# Mutating a minibinder against KhpA, step by step

The target is the RNA-binding protein KhpA from Bacilli, or possibly one domain of it.

Target sequence: MTSTEIDTLIRLIVQPIVIHPESIDIQVEKTQNFEQYTLNVHSDDVGRVIGRNGHVAAAIRTIVHSTINDKSRKVRLLINDHRNHETPAQ

Starting binder sequence: SEDEELPLEVVDNLFEALIDFVEDLEEEAKEGGLEDLEKLFKAAKKEYTKYRNEFKKKGKMTLKEFKKLNKEVHKKYIRPYLEYKLNQ

Structure prediction before any mutation:
Amino acid sequence: MTSTEIDTLIRLIVQPIVIHPESIDIQVEKTQNFEQYTLNVHSDDVGRVIGRNGHVAAAIRTIVHSTINDKSRKVRLLINDHRNHETPAQ
Amino acid sequence: SEDEELPLEVVDNLFEALIDFVEDLEEEAKEGGLEDLEKLFKAAKKEYTKYRNEFKKKGKMTLKEFKKLNKEVHKKYIRPYLEYKLNQ
């Protein structure tokens, strides 16, 4: 599957569970040996995307990993948890 | 494209993830004594399970089809809850 298709799959899970779907951002970092997807969501939505005991985050990772049908590709998902920062000047 | 069939394993994993998500919400509502929300999430789980079973019978699903069913479940069951939380 392409990186665009993986982006779409991540969005399929995340979009219905967030209050701020317009803030969903997925950044892709490709190296020769792996692709890293960094998922950013609104700070009000981070807890829902992670879920109780990390269950939702684990499910998203499972889907991303199941798209690997190429023996040379490794895919990682990072969910950015920025809730711990003070209120930023925005 | 959205008309392309999704790999079958991916579709099953998508349904499993969404069912797990609404089960987490159901459990949270049950622990909080929020009976109306618990019933809402039970219904969402039932709908996702129905669609998963329909997928298993049909043996295929496109991205467009999955987006449509997910949007319908979200609009009916999940969005009202999220909007309520936003207004707390």

Every structure here is predicted, and every effect comes from a computed assessment of the interface, not from measurement.

## Step 1: K67Q/L86I

In helix 3 of the starting binder, our first incumbent, K67 rests on target L12 and L86 on target I19. Mutating both leaves predicted binding about the same, so the incumbent stays. Q67 and I86 keep those partners, and binder V10 gains contact with target T67. Glutamine and isoleucine probably offer much the same nonpolar surface as the originals.

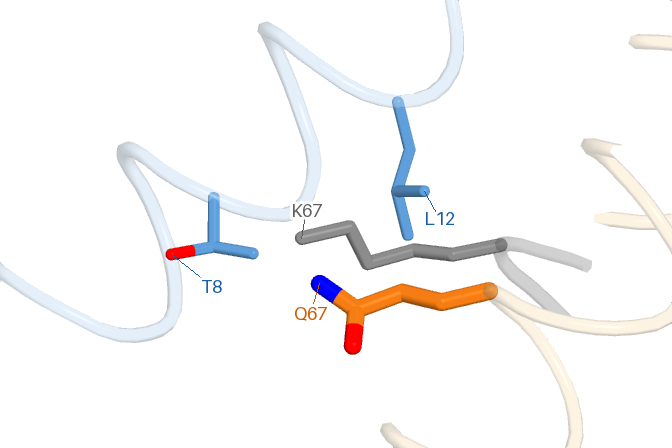
K67Q beside target T8 and L12, with the old side chain gray, the new one orange and target residues blue. In every panel, a dashed line is a polar contact in that particular model; the text follows the consensus of the predictions, so the two can differ.

## Step 2: L18A/F21Y/K67P

In binder helix 1, L18 has no steady target contact and F21 lies against target I17 and V56, while K67 in helix 3 meets target L12. The mutations are predicted to diminish binding and are dropped. The variant cannot be placed reliably on the target. Proline may disrupt helix 3, though its effect is not isolated.

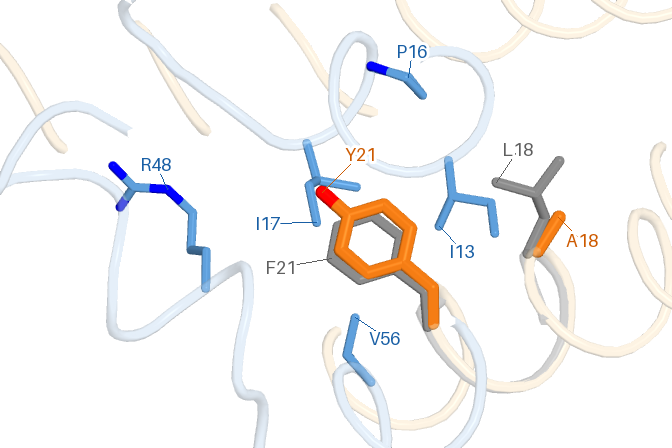
F21Y and L18A overlaid on the earlier pose, near target I13, P16, I17, R48 and V56.

## Step 3: P7Q/E31W/L86W

Binder loop residue P7 has no regular partner, E31 forms a salt bridge with target R52, and L86 touches target I19. Predicted binding diminishes, and the incumbent stands. No dependable pose emerges, so it is only a guess that the tryptophans are too bulky.

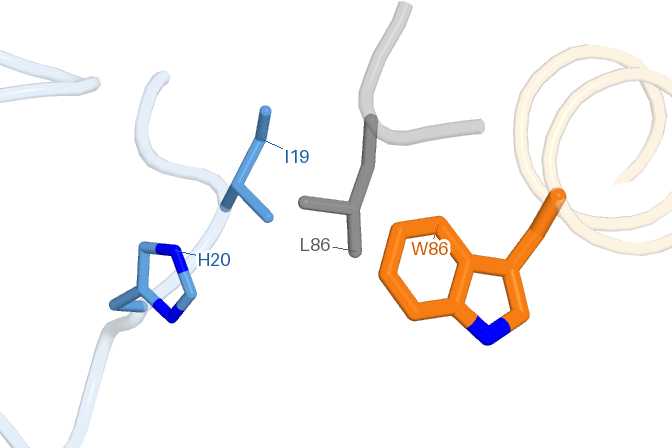
L86W overlaid on the earlier pose, beside target I19 and H20.

## Step 4: N70W

N70, in binder helix 3, only grazes target L12 and P16. Tryptophan here is predicted to diminish binding and is not kept. Its contacts are uncertain, but this lone mutation suggests there is too little room for a large ring system.

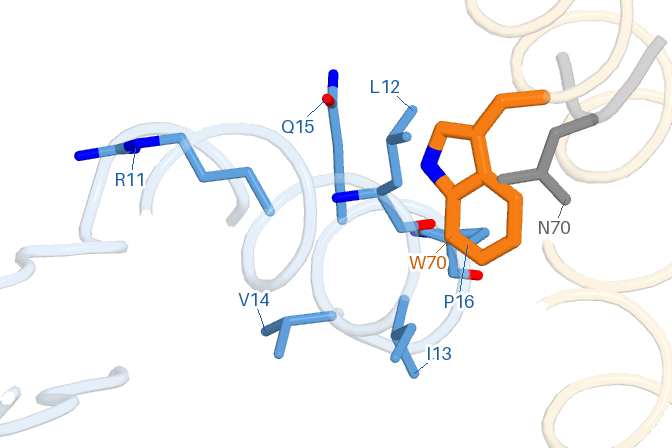
N70W overlaid on the earlier pose, alongside target residues R11 through P16.

## Step 5: E28L/K67R

Binder E28, in helix 1, brushes target R52, and K67 leans on target L12. The pair diminishes predicted binding and is set aside. The modelled complex is too uncertain to read, though removing a negative charge near a target arginine could cost some attraction.

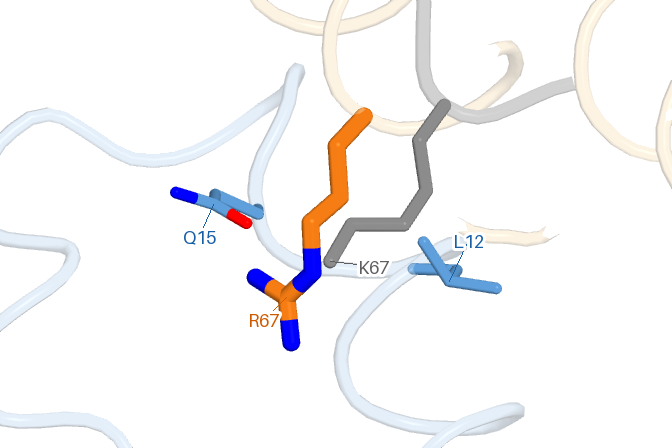
K67R near target L12 and Q15.

## Step 6: A17R/D20L/I78T

Binder A17 lightly touches target I13, A59 and I63, D20 hydrogen-bonds to target H55, and I78 skims target P16. Binding is predicted to diminish, leaving the incumbent in place. There is no trustworthy pose, but a long, charged arginine would plausibly fit poorly in the nonpolar patch facing position 17.

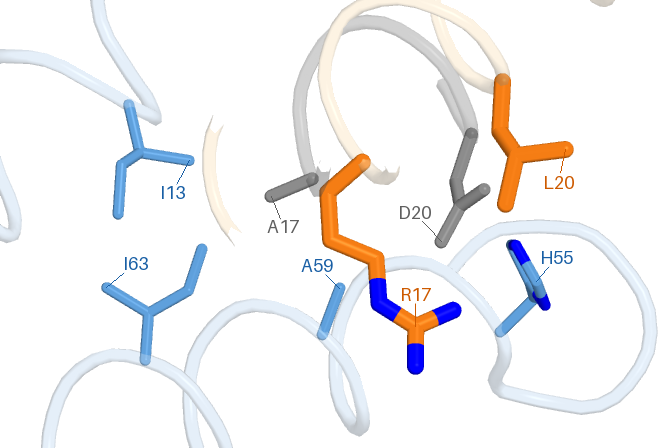
A17R and D20L with target I13, H55, A59 and I63.

## Step 7: L6E

L6 sits in a binder loop, just within reach of target L9. Glutamate is predicted to diminish binding, so leucine stays. No reliable contacts are available to explain this, although a charge may be unwelcome beside the target's leucine.

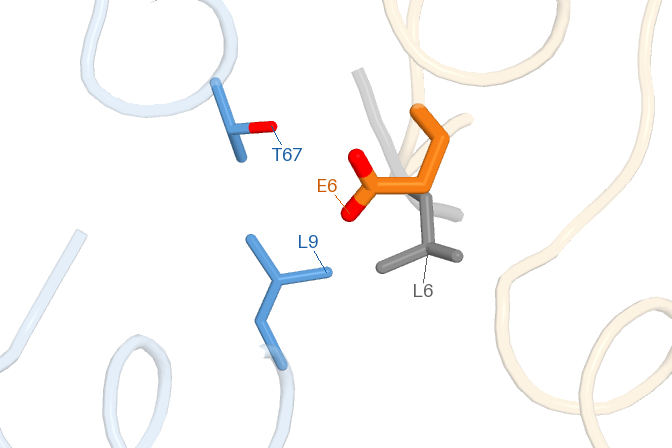
L6E near target L9 and T67.

## Step 8: L25M/L86R

L25, in binder helix 1, makes no consistent target contact, while L86 rests on target I19. Together the mutations are predicted to boost binding, and the variant becomes the incumbent. M25 also lacks a steady partner, R86 only grazes target I19, and binder E9 now meets target S66. These modest shifts do not clearly explain the gain, and neither mutation can be credited alone.

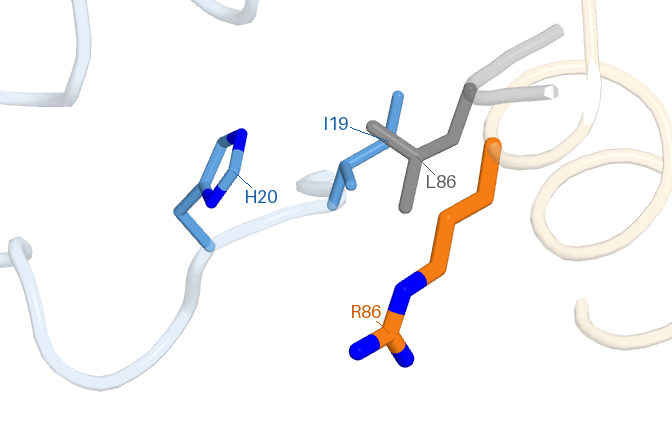
L86R beside target I19 and H20.

## Step 9: E31M

Binder E31 makes a salt bridge with target R52. With methionine, predicted binding is essentially unchanged, and the incumbent is retained. M31 has no lasting contact, while binder V10 and D20 settle against target T67 and H55, respectively. The bridge may be worth little, as is common for ion pairs exposed to water.

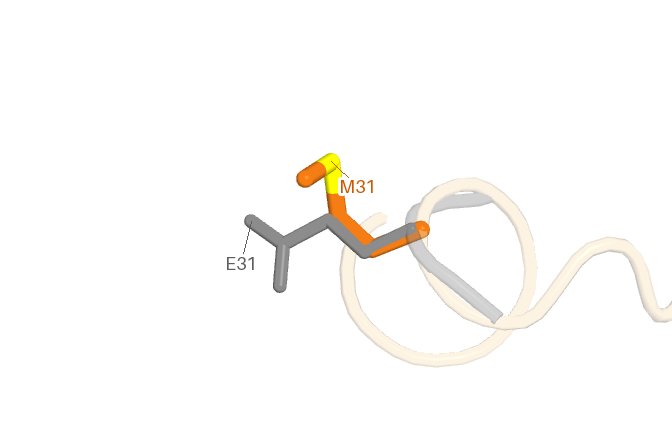
E31M, with the old binder overlaid on the new pose and no target residue close enough to draw.

## Step 10: L18T/D24V/Y81F

Binder L18 now touches target I13, D24 lies against target R52 and hydrogen-bonds to its backbone, and Y81 brushes target R48. This set is predicted to diminish binding sharply and is discarded. The binder's placement becomes uncertain. Valine cannot make the side-chain hydrogen bond, and threonine offers less nonpolar surface than leucine, so either could contribute.

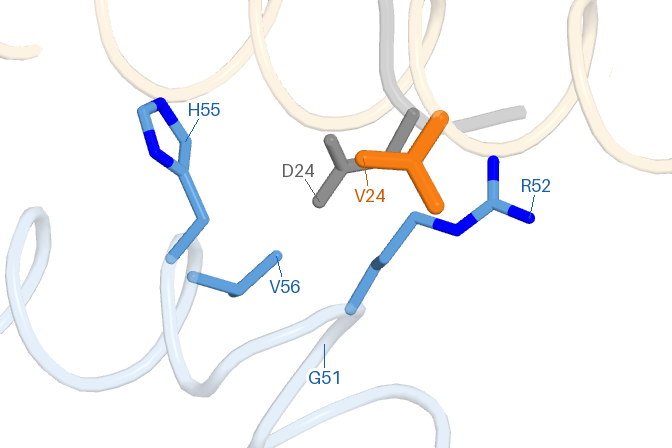
D24V among target G51, R52, H55 and V56.

## Step 11: D20A

In the incumbent, D20 makes only glancing contact with target H55. Alanine is predicted to boost binding greatly and is carried forward. A20 nestles against target H55, binder D24 gains a hydrogen bond to that histidine, and binder V10 reaches target T67. A small, uncharged side chain probably lets helix 1 seat better without the cost of stripping water from a carboxylate.

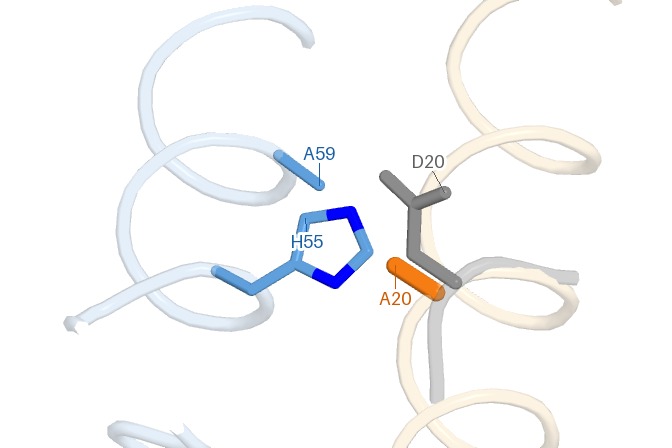
D20A next to target H55 and A59.

## Step 12: V10R/E23D

In binder helix 1, V10 contacts target L9, S66 and T67, while E23 skims target H55. Predicted binding diminishes steeply, so neither mutation is kept. R10 retains only target L9, and D23 has no steady partner. Binder E9 and N13 also lose contact with target S66 and T62, respectively, suggesting that arginine may pry this end of the helix away.

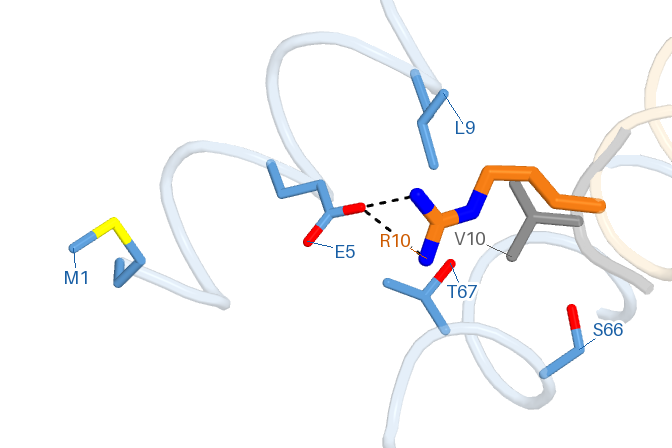
V10R with target M1, E5, L9, S66 and T67.

## Step 13: D24S/H74V

Binder D24 hydrogen-bonds to target H55 and the R52 backbone, while binder H74 rests on target P16 and bonds to its backbone. Predicted binding holds about level, and the incumbent remains. S24 preserves the contacts with target R52 but not the H55 bond, and V74 touches target P16 without a hydrogen bond. Binder A20 shifts from target H55 to V56, and binder N70 loses its bond to the target L12 backbone. The lost bonds seem dispensable, or else are compensated.

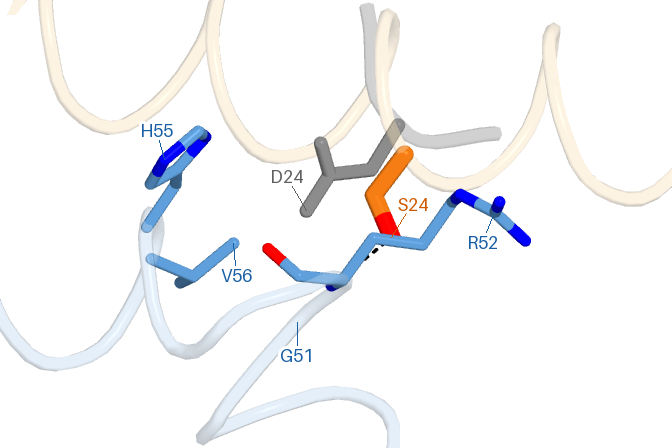
D24S among target G51, R52, H55 and V56.

## Step 14: N13L/L82M

Binder N13 touches target T62 and I63 and hydrogen-bonds to S66, while L82, in binder helix 3, meets target I17. The pair is predicted to diminish binding and is dropped. L13 keeps the packing but loses the bond, and M82 spreads across target I17, V18 and I19. Binder P7 and L63 gain contacts, but E9 and V10 let go of target S66, and V10 of target T67. Loosening around S66 may outweigh the gains.

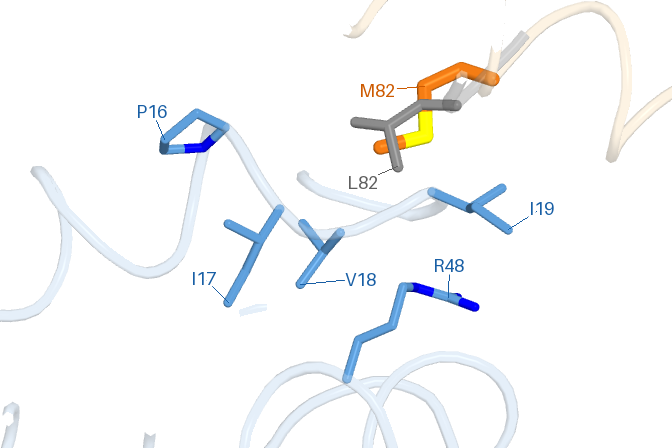
L82M with target P16, I17, V18, I19 and R48.

## Step 15: F21A/D36E/N70V

Binder F21 lies against target I17 and R48, D36 in helix 2 has no steady target contact, and N70 hydrogen-bonds to the target L12 backbone. The combination boosts predicted binding and becomes the incumbent.

A21 touches target I17 and V56, V70 rests on target P16, and E36 remains unengaged. Binder M25 now reaches target I17, and E28 forms a salt bridge with target R48. Binder A20 trades its packing against target H55 for a backbone hydrogen bond, while V10 loses target T67. Removing the phenyl ring may let its neighbors approach, and valine may suit the nonpolar proline, but the contributions cannot be separated.

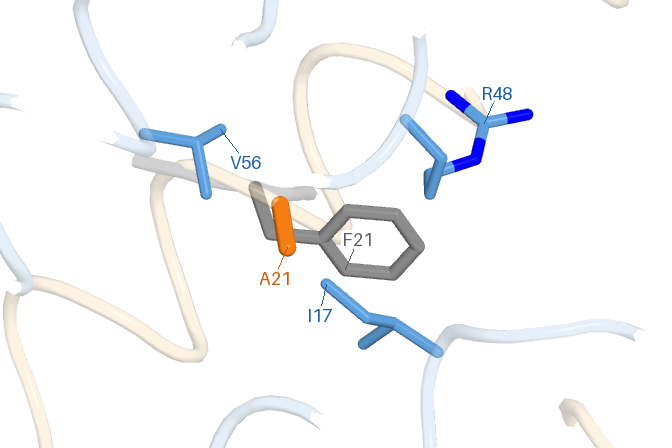
F21A beside target I17, R48 and V56.

## Step 16: N13R/K67F/R86W

Binder N13 contacts target I63 and bonds to S66, and binder K67 touches target L12. Binder R86 now lies along target I19, bonds to its backbone and forms a salt bridge with target E22. The mutations are predicted to diminish binding severely and are rejected. No credible pose results, though lost polar contacts and added bulk are both plausible causes.

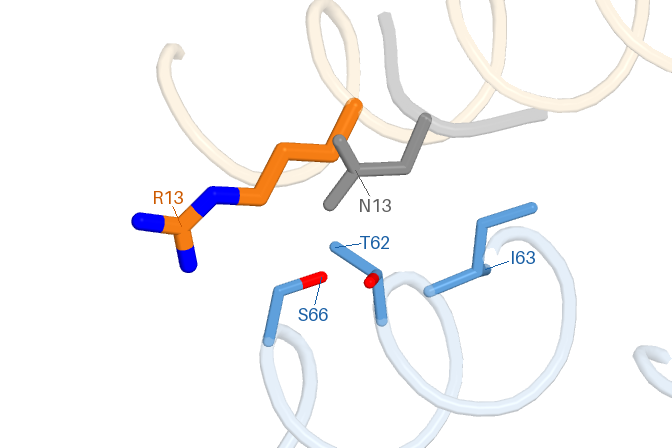
N13R near target T62, I63 and S66.

## Step 17: L14V/A20S/E35P

Binder L14 sits among target L9, I13 and I63, the A20 backbone bonds to target H55, and E35 in helix 2 has no regular partner. Predicted binding diminishes, so the incumbent holds. V14 no longer reaches target L9, S20 keeps the bond and leans on target H55, and P35 stays unengaged. Binder L18 and K67 lose their contacts, V70 gains target L12, and binder E4 approaches the like-charged target E5. Thinner hydrophobic packing or a proline-distorted helix could be responsible.

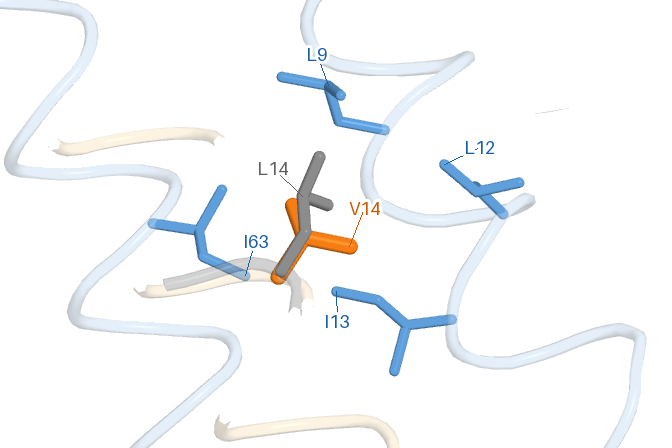
L14V among target L9, L12, I13 and I63.

## Step 18: N13S/D24F/L82I

Binder N13 hydrogen-bonds to target S66, D24 bonds to target H55 and the R52 backbone, and L82 covers target I17 and V18. Binding is predicted to diminish greatly, and the variant is discarded. S13 touches target T62 and I63, F24 lies across target G47, R48, G51 and R52, and I82 moves to target I19. The hydrogen bonds from binder positions 13, 20 and 24 vanish, as does the R86 salt bridge. New polar links from binder E27 to target R52 and from Y81 to target R48 apparently fail to compensate.

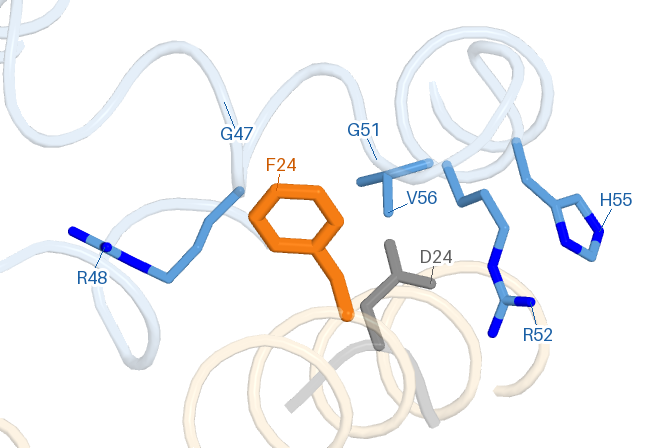
D24F with target G47, R48, G51, R52, H55 and V56.

## Step 19: K67M/L82V

Binder K67 rests on target L12, and L82 on target I17 and V18. These mutations diminish predicted binding and are not adopted. M67 keeps its partner, whereas V82 shifts to target I19. Binder A20 gains packing against target H55, R86 bonds to target H20, and E4 nears the like-charged target E5. Valine may be too short to replace leucine, though M67 could share the blame.

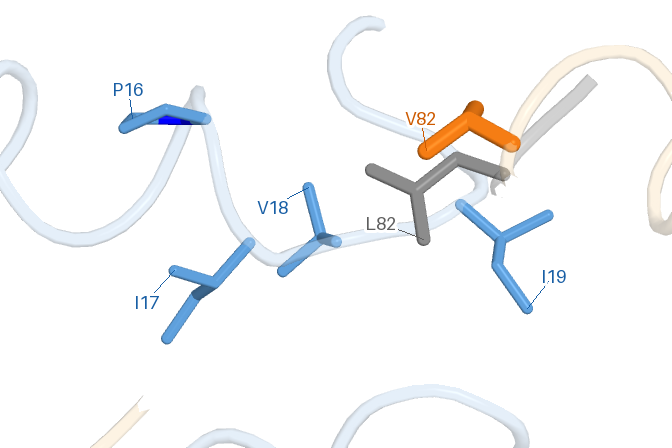
L82V beside target P16, I17, V18 and I19.

## The final design

The best design is the incumbent from step 15, carrying D20A/F21A/L25M/D36E/N70V/L86R. Together these mutations are predicted to boost binding greatly over the start, and the interface is modelled with confidence.

Final sequence: SEDEELPLEVVDNLFEALIAAVEDMEEEAKEGGLEELEKLFKAAKKEYTKYRNEFKKKGKMTLKEFKKLVKEVHKKYIRPYLEYKRNQ

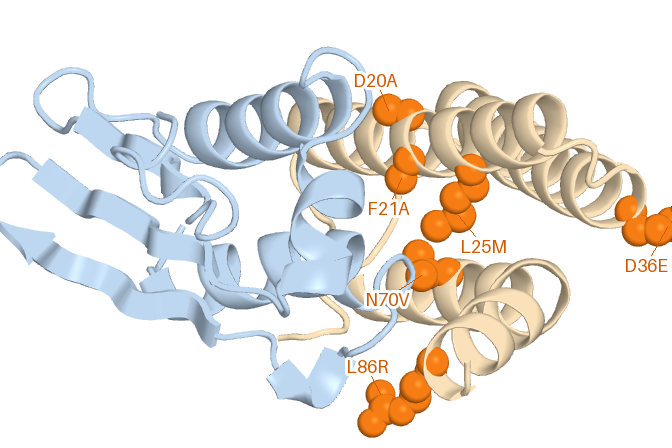
The final complex, with the target pale blue, the binder pale orange and side chains that differ from the start as orange spheres.

## What KhpA wants from a binder

The predictions favor two binder helices laid over a largely nonpolar surface. On helix 1, V10, L14, A17 and L18 cover target L9, I13, A59 and I63. On helix 3, L63 and K67 meet target L12, V70 and H74 meet target P16, and L82 covers target I17 and V18. Small residues are favored in the middle of helix 1. Alanine at 20, facing target H55, is the clearest case, while alanine at 21 was tried only in combination.

Around this core, the predictions favor asparagine at 13 for target S66 and a small hydrogen-bonding residue, aspartate or serine, at 24 for the target R52 backbone. Binder E28 and R86 pair with target R48 and E22, though their separate worth is unknown, and the E31 salt bridge appears optional.

The predictions disfavor tryptophan at binder position 70 and glutamate at 6. Combined mutations also argue, less firmly, against arginine at 10, 13 or 17, nonpolar residues at 24, replacing leucine at 14 or 82, and proline within the helices.